User: The target is the ribosomal N-acetyltransferase YdaF from Bacillaceae.

Target sequence: MFEYKIDEELSLKMIDHQDAEELFDLSDRSRDHIRTWLPWINFTKEVEDTRNYIKMCLRRFAENDGLTVCILYHGKIAGVVDFHEMDKKNNVTSIGYWMGDEYKGRGLLTRACRVLCHYAFEELGMNRIEIRAASKNIKSRGVPERLGFKQEGVIRQAALLYDEYTDHVVYGILKEEWRKKEAHI

Starting minibinder: SIFEALALLNKEVENSENKLEALKLYKKKLEELEKKGKIKDFLTEKEYKEFIKFIEFVIEAQEE

Structure prediction before any mutation:
Amino acid sequence: MFEYKIDEELSLKMIDHQDAEELFDLSDRSRDHIRTWLPWINFTKEVEDTRNYIKMCLRRFAENDGLTVCILYHGKIAGVVDFHEMDKKNNVTSIGYWMGDEYKGRGLLTRACRVLCHYAFEELGMNRIEIRAASKNIKSRGVPERLGFKQEGVIRQAALLYDEYTDHVVYGILKEEWRKKEAHI
Amino acid sequence: SIFEALALLNKEVENSENKLEALKLYKKKLEELEKKGKIKDFLTEKEYKEFIKFIEFVIEAQEE
Repeated sequence: MFEYKIDEELSLKMIDHQDAEELFDLSDRSRDHIRTWLPWINFTKEVEDTRNYIKMCLRRFAENDGLTVCILYHGKIAGVVDFHEMDKKNNVTSIGYWMGDEYKGRGLLTRACRVLCHYAFEELGMNRIEIRAASKNIKSRGVPERLGFKQEGVIRQAALLYDEYTDHVVYGILKEEWRKKEAHI
Repeated sequence: SIFEALALLNKEVENSENKLEALKLYKKKLEELEKKGKIKDFLTEKEYKEFIKFIEFVIEAQEE
């Protein structure tokens, strides 16, 4: 598999069609928790829905409009991280993610996002990375906070989720800020 | 590293008006370098095979 090893237990691989059954099984086992903030799971009813999602991920990569990786923990898919918006004019991208229930609380997502931030700034030439999270999704907000992103604002009623409007918190970090943070390590 | 290979691919695709054809052309360039024994300067044999397979998946998705 086309993968980047972070350490002995953790790696990232580019999503592809070989991941469909394992990824569907993970998402299906984690459905109740994913559903809380990510309603797409309600439309992922069988493996073929996951295959269609993977096809979309590959098409976005082909258009240079996104990149989607699976997080592998001891060779098993533990979650997904993506760049889901690439503004090549302004050098801005956005990170999204979800983890399987049994893989939460282990710092895996933060470690994966750190690698992807490095990639975006140093290899893709991005100047700014954004993470948006529902204001009440405390676990999701923890990731940019631990990575040293600045909380830049709240977009009021940014999304309609199960007939309720939800606020989104916007986190951002700049290339120069990222480099200073990494240099002190 | 695979991220360096991905970044070079993304750069080539971004500079093209026909992204599907750019992907196909880049794959062909990689295959020619492999035949000449030059790919080992960038990727291990395993990484090369995996990268080619990934590019094929991307091309297939775009053609559908």

All structures and binding effects here are inferred by computation, not measured.

What happens with the binder substitution E50->R?

Model: E50, in binder helix 4, rests against target M1 and F2 and hydrogen-bonds to the M1 backbone. Arginine brings a large predicted loss, and the binder can no longer be placed reliably. A long, positive side chain probably suits the target's amino terminus poorly.

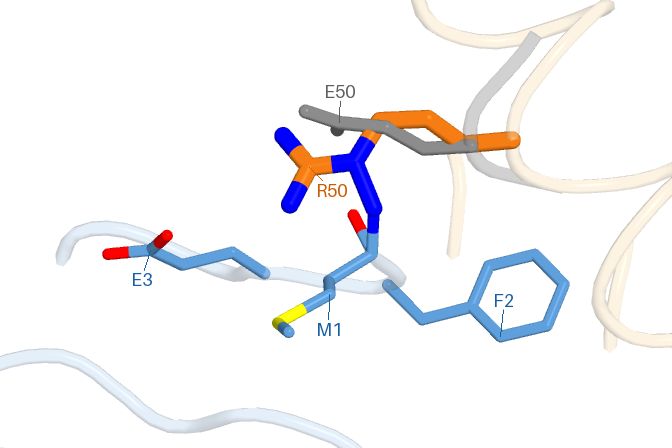
E50->R beside target M1, F2 and E3, with the old side chain gray, the new one orange and target residues blue. Each close-up shows one of several predicted models, with close polar atoms joined by dashes; the discussion ignores those that don't recur across predictions.

User: What about K53->H?

Model: K53, also in helix 4, hydrogen-bonds to target Q18. The variant is predicted to bind worse than the starting design. Histidine finds no lasting partner, perhaps because it is too short. Binder F57 also loses target Q18, and binder E64 loses its backbone hydrogen bond to target R59.

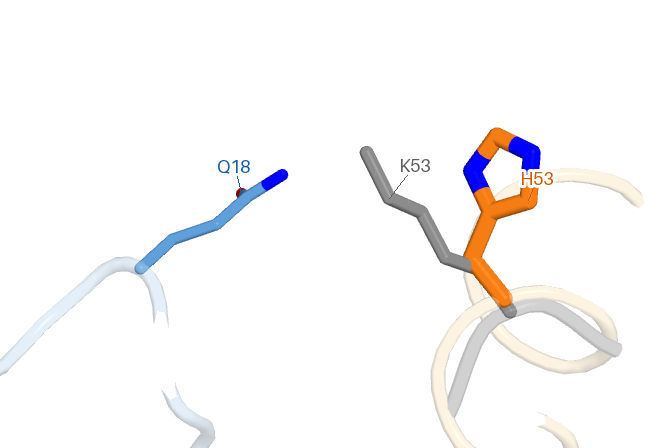
K53->H beside target Q18.

User: How does E50->N fare?

Model: This again replaces the glutamate against target M1 and F2. Predicted binding is far worse, with no dependable bound arrangement. Asparagine can still form hydrogen bonds, so the missing negative charge may be what matters.

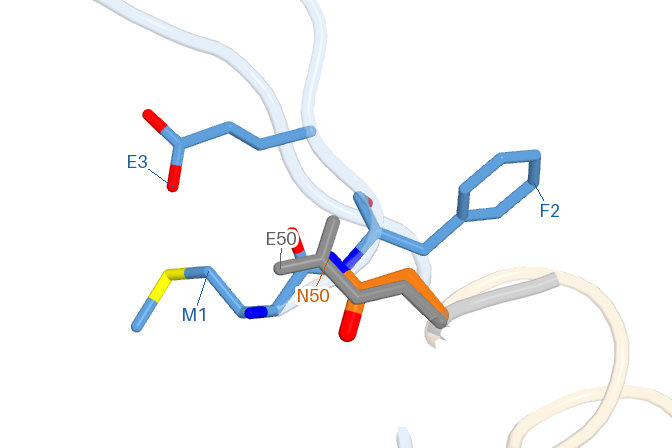
E50->N, overlaid on the earlier design's pose, near target M1, F2 and E3.

User: And V13->E together with E64->W?

Model: V13 in helix 1 only grazes target A62, while E64, at the binder's tail, forms a salt bridge with target K55 and a backbone hydrogen bond to R59. The pair gives a large predicted loss. The binder's placement becomes uncertain, so contacts cannot show which substitution is responsible.

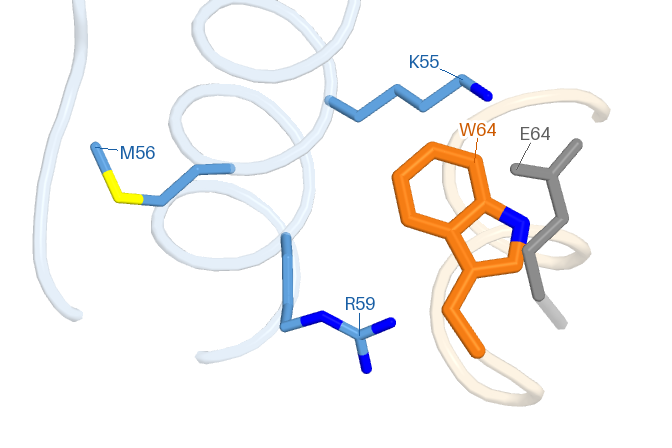
E64->W near target K55, M56 and R59.

User: What do A7->I and K53->W do?

Model: A7 in helix 1 lies against target E123, and K53 bonds to target Q18. This design is predicted to bind far worse and has no clear docking position. Either larger side chain might crowd the interface, but their effects are not separated.

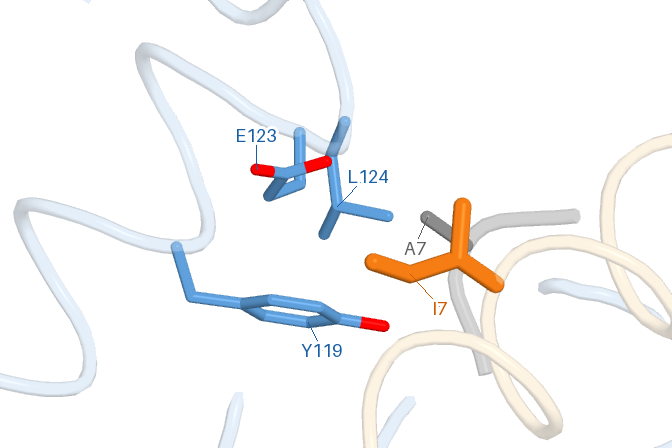
A7->I near target Y119, E123 and L124.

User: What comes of N10->D?

Model: N10 in helix 1 touches target F61 and N64. The predicted loss is large, leaving no trustworthy model of the complex. Aspartate is nearly the same size as asparagine, which suggests that a charge is costly beside the aromatic ring of F61.

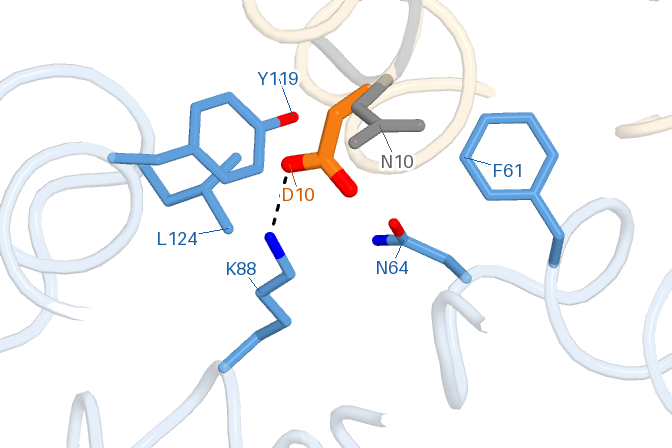
N10->D among target F61, N64, K88, Y119 and L124.

User: How about L6->Y with E64->Y?

Model: L6 in helix 1 nestles among target F2, M14 and F61, and E64 pairs with target K55 and bonds to R59. Predicted binding falls sharply, and no reliable placement emerges. Tyrosine may be too large and polar for that hydrophobic patch, though removing the salt bridge could also contribute.

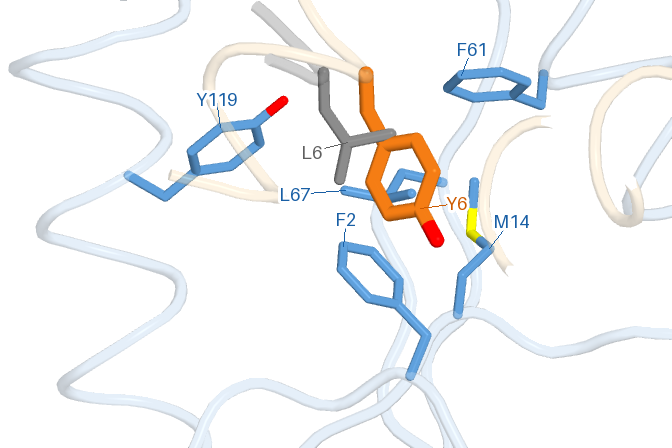
L6->Y among target F2, M14, F61, L67 and Y119.

User: And L6->Y with F3->I?

Model: Alongside L6 and its hydrophobic patch, F3 in helix 1 contacts target Y4, V115, L116 and Y119. The result is a large predicted loss, with the binding position unresolved. Both designs containing L6->Y fare badly, which casts suspicion on it, but neither tests it alone.

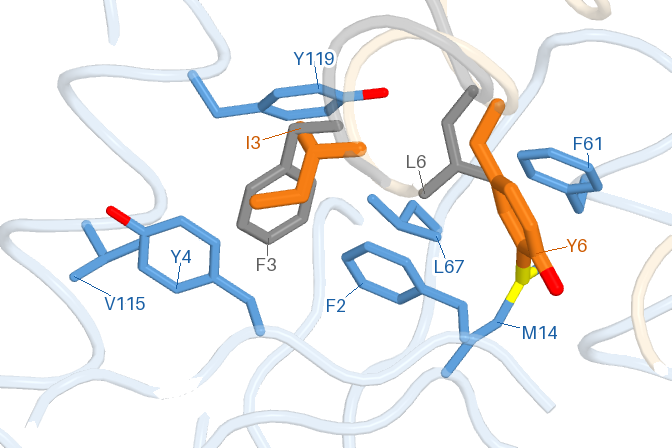
F3->I and L6->Y near target F2, Y4, M14, F61, V115 and Y119.

User: What does N10->Q do?

Model: It lengthens the amide side chain lying against target F61 and N64. The variant is predicted to bind better and becomes the running best. Q10 keeps the F61 contact and hydrogen-bonds to target N64 and Y119. Binder A7 gains a backbone hydrogen bond to Y119, while binder F3 loses target L116. The extra reach probably brings the amide to its partners without the charge that aspartate carries.

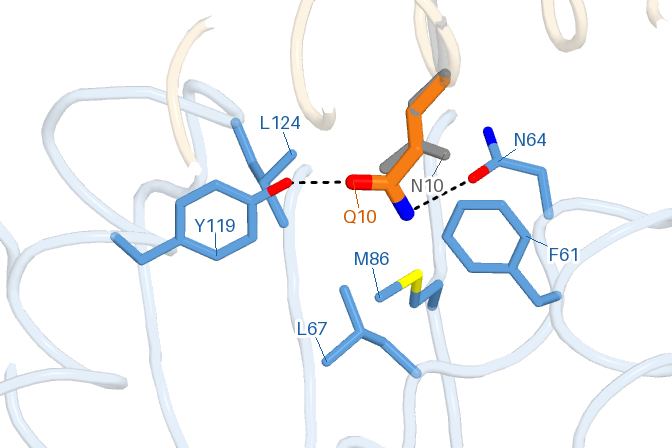
N10->Q among target F61, N64, L67 and Y119.

User: With Q10 carried forward, what about K19->S and E50->V?

Model: K19 in helix 2 leans on target E63, and E50 bonds to the target M1 backbone. This round gives a large predicted loss against the running best. S19 only brushes target A62 and E63. V50 still touches M1 and F2 but cannot supply the hydrogen bond, and binder Q10 and E14 lose theirs to target N64. These missing polar contacts may explain the drop, with neither substitution singled out.

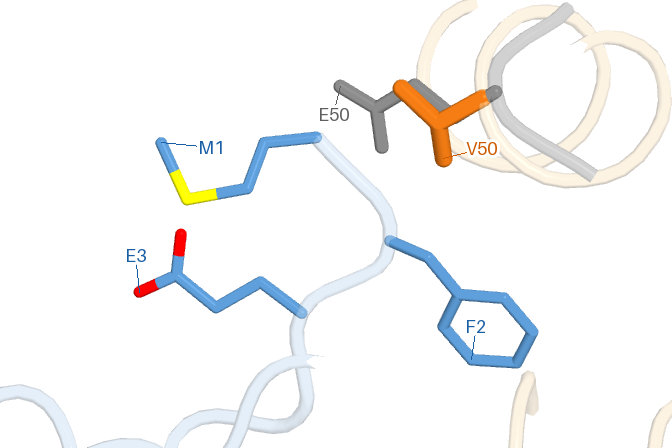
E50->V beside target M1, F2 and E3.

User: What happens with E50->D and K53->D?

Model: The old residues hydrogen-bond to the target's M1 backbone and Q18, respectively. Predicted binding is essentially unchanged, so the running best stays. D50 preserves the glutamate's contacts, whereas D53 has no stable partner and binder F57 loses Q18. A shorter acid seems acceptable at position 50, although opposing effects could be cancelling.

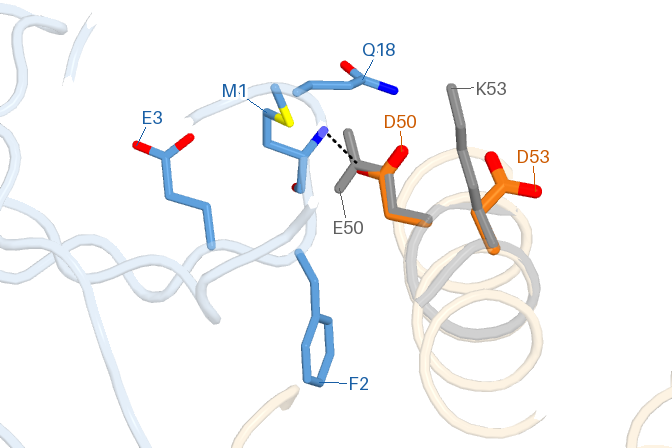
E50->D and K53->D near target M1, F2, E3 and Q18.

User: How do Q62->M and E64->S fare?

Model: Q62 in helix 4 touches target A62 and hydrogen-bonds to E63, while E64 makes its salt bridge with target K55. Together the substitutions yield a predicted gain, and both join the running best. M62 lies against target R59 and A62, and S64 hydrogen-bonds to K55. Methionine may suit the nonpolar stretch of the arginine and the nearby alanine while serine keeps a polar link, but the credit belongs to the pair.

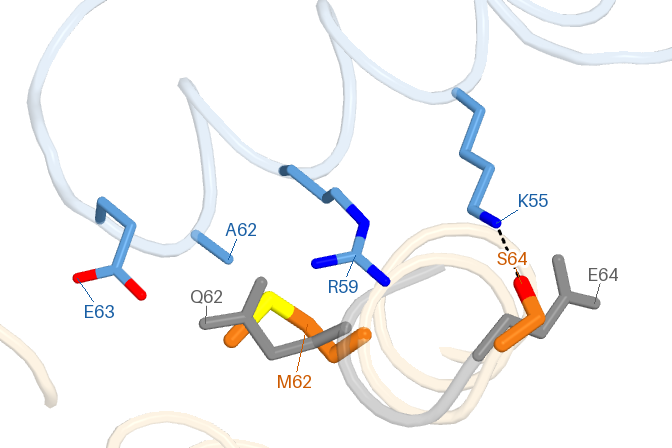
Q62->M and E64->S near target K55, R59, A62 and E63.

User: What about L9->F on that design?

Model: L9 in helix 1 sits against target F61. Phenylalanine is predicted to bind far worse. It reaches target A62 as well as F61, but binder L6 trades target F2 for L67 and Y119, and binder Q10 loses F61. The ring probably pushes its neighbors out of a better fit.

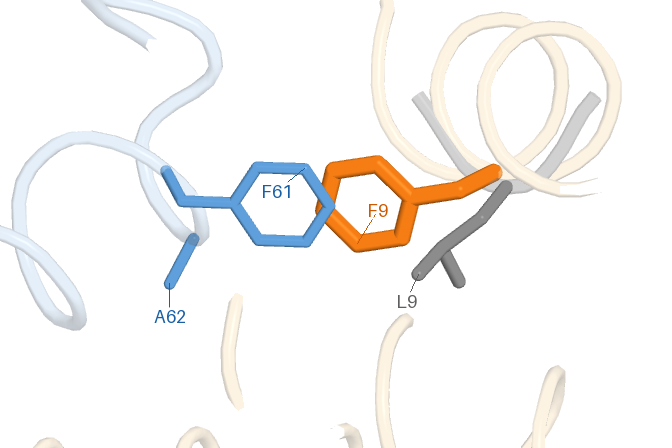
L9->F beside target F61 and A62.

User: And A61->E?

Model: A61 in helix 4 touches target K55 and L58 and makes a backbone hydrogen bond to R59. The substitution causes a large predicted loss, even though glutamate adds a hydrogen bond to target H17 and a salt bridge with R59. Among other shifts, binder S64 loses its bond to K55. The contacts do not readily explain so large a drop; confining a charge in a space suited to alanine may be costly.

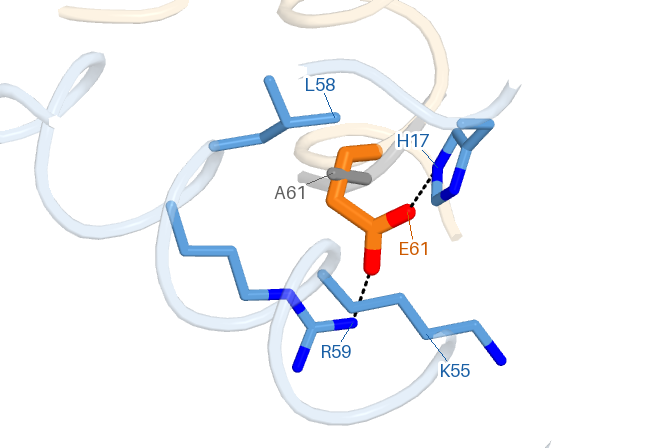
A61->E among target H17, K55, L58 and R59.

User: What do E4->R and M62->W do together?

Model: E4 in helix 1 sits near the similarly charged target E123, and M62 rests on target R59 and A62. The design is predicted to bind far worse. R4 forms a salt bridge with E123, while W62 contacts A62 and E63 and leaves R59. Binder F54, F57 and V58 lose target F2, H17 and F61, respectively. Tryptophan may be displacing helix 4, though neither substitution is tested alone.

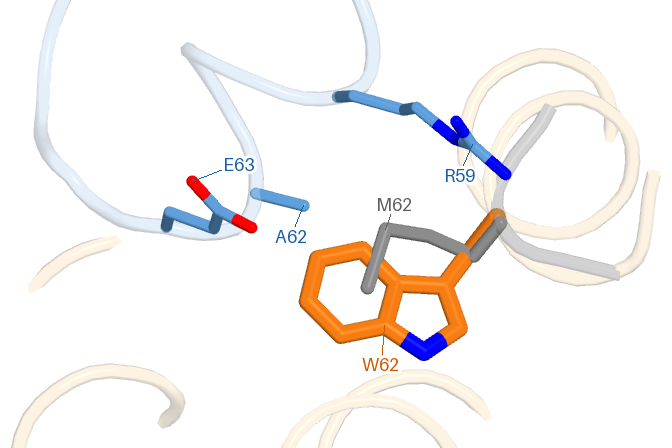
M62->W beside target R59, A62 and E63.

User: How does V58->Y turn out?

Model: V58 in helix 4 fits against target F61 and A62. A large predicted loss follows, with no convincing placement of the binder. The site probably lacks room for a tyrosine ring.

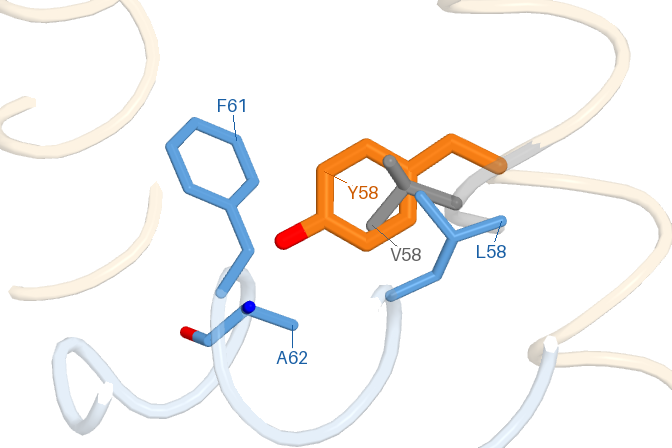
V58->Y beside target L58, F61 and A62.

User: What about K19->H with E50->M?

Model: In the running best, K19 only skims target A62 and E63, and E50 still bonds to the target M1 backbone. Predicted binding is far worse. H19 hydrogen-bonds to E63 and the A62 backbone, while M50 touches target M1 and F2 without the hydrogen bond. This fits a preference for an acid at position 50, although histidine's part is unknown.

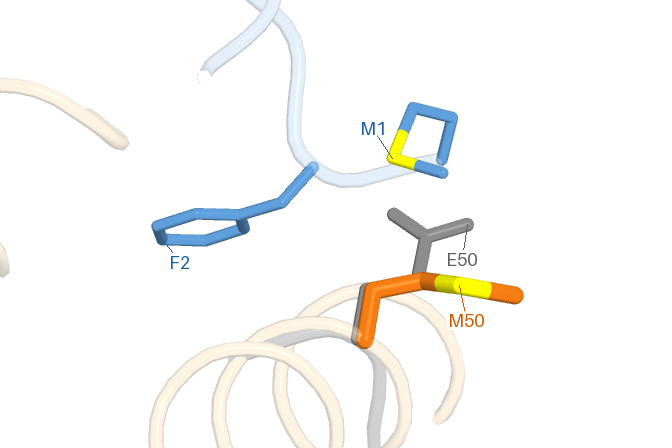
E50->M beside target M1 and F2.

User: And I2->M with E50->D?

Model: I2 in helix 1 contacts target F2, E3 and Y4, and E50 lies on target M1 and F2. This round gives a predicted gain and a new running best. M2 keeps the isoleucine's contacts and also reaches target M14, while D50 retains the M1 backbone bond. Binder F3 regains target V115, and binder A7 loses target E123. Methionine's reach into the hydrophobic patch is a plausible reason, but aspartate may contribute too.

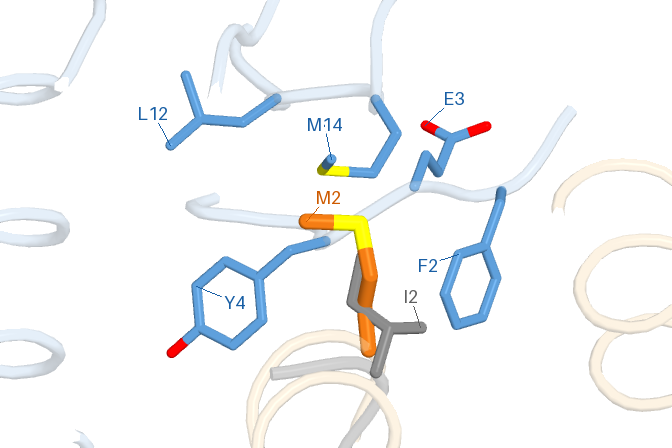
I2->M among target F2, E3, Y4, L12 and M14.

User: Which design is best overall?

Model: The one carrying I2->M, N10->Q, E50->D, Q62->M and E64->S. It is predicted to bind far better than the start, with a confidently modelled interface.

Final sequence: SMFEALALLQKEVENSENKLEALKLYKKKLEELEKKGKIKDFLTEKEYKDFIKFIEFVIEAMES

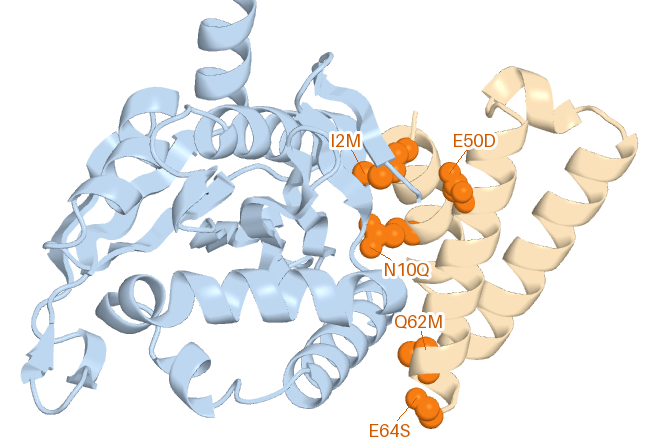
The whole final complex, with the target pale blue, the binder pale orange and side chains that differ from the start as orange spheres.

User: What does this target want from a binder?

Model: The predictions favor a hydrophobic face built from helices 1 and 4. Binder M2, L6, F51 and F54 cover the patch around target F2 and M14, and binder F3 lies among target Y4, L12, V115, L116 and Y119. Binder L9 and V58 meet target F61, where these aliphatic side chains fare far better than the aromatic replacements tried.

Around that core, the predictions favor a neutral glutamine at binder position 10, reaching target N64, and an acid at 50, bonding to the target M1 backbone. They prefer alanine to glutamate at 61, and support methionine at 62 paired with serine at 64, near target R59 and K55.

They argue against removing the acid at 50, placing aspartate at 10, or adding rings at 9 and 58 and, less certainly, at 6 and 62. An added salt bridge or hydrogen bond does not ensure a predicted gain, especially when the surrounding contacts are disturbed.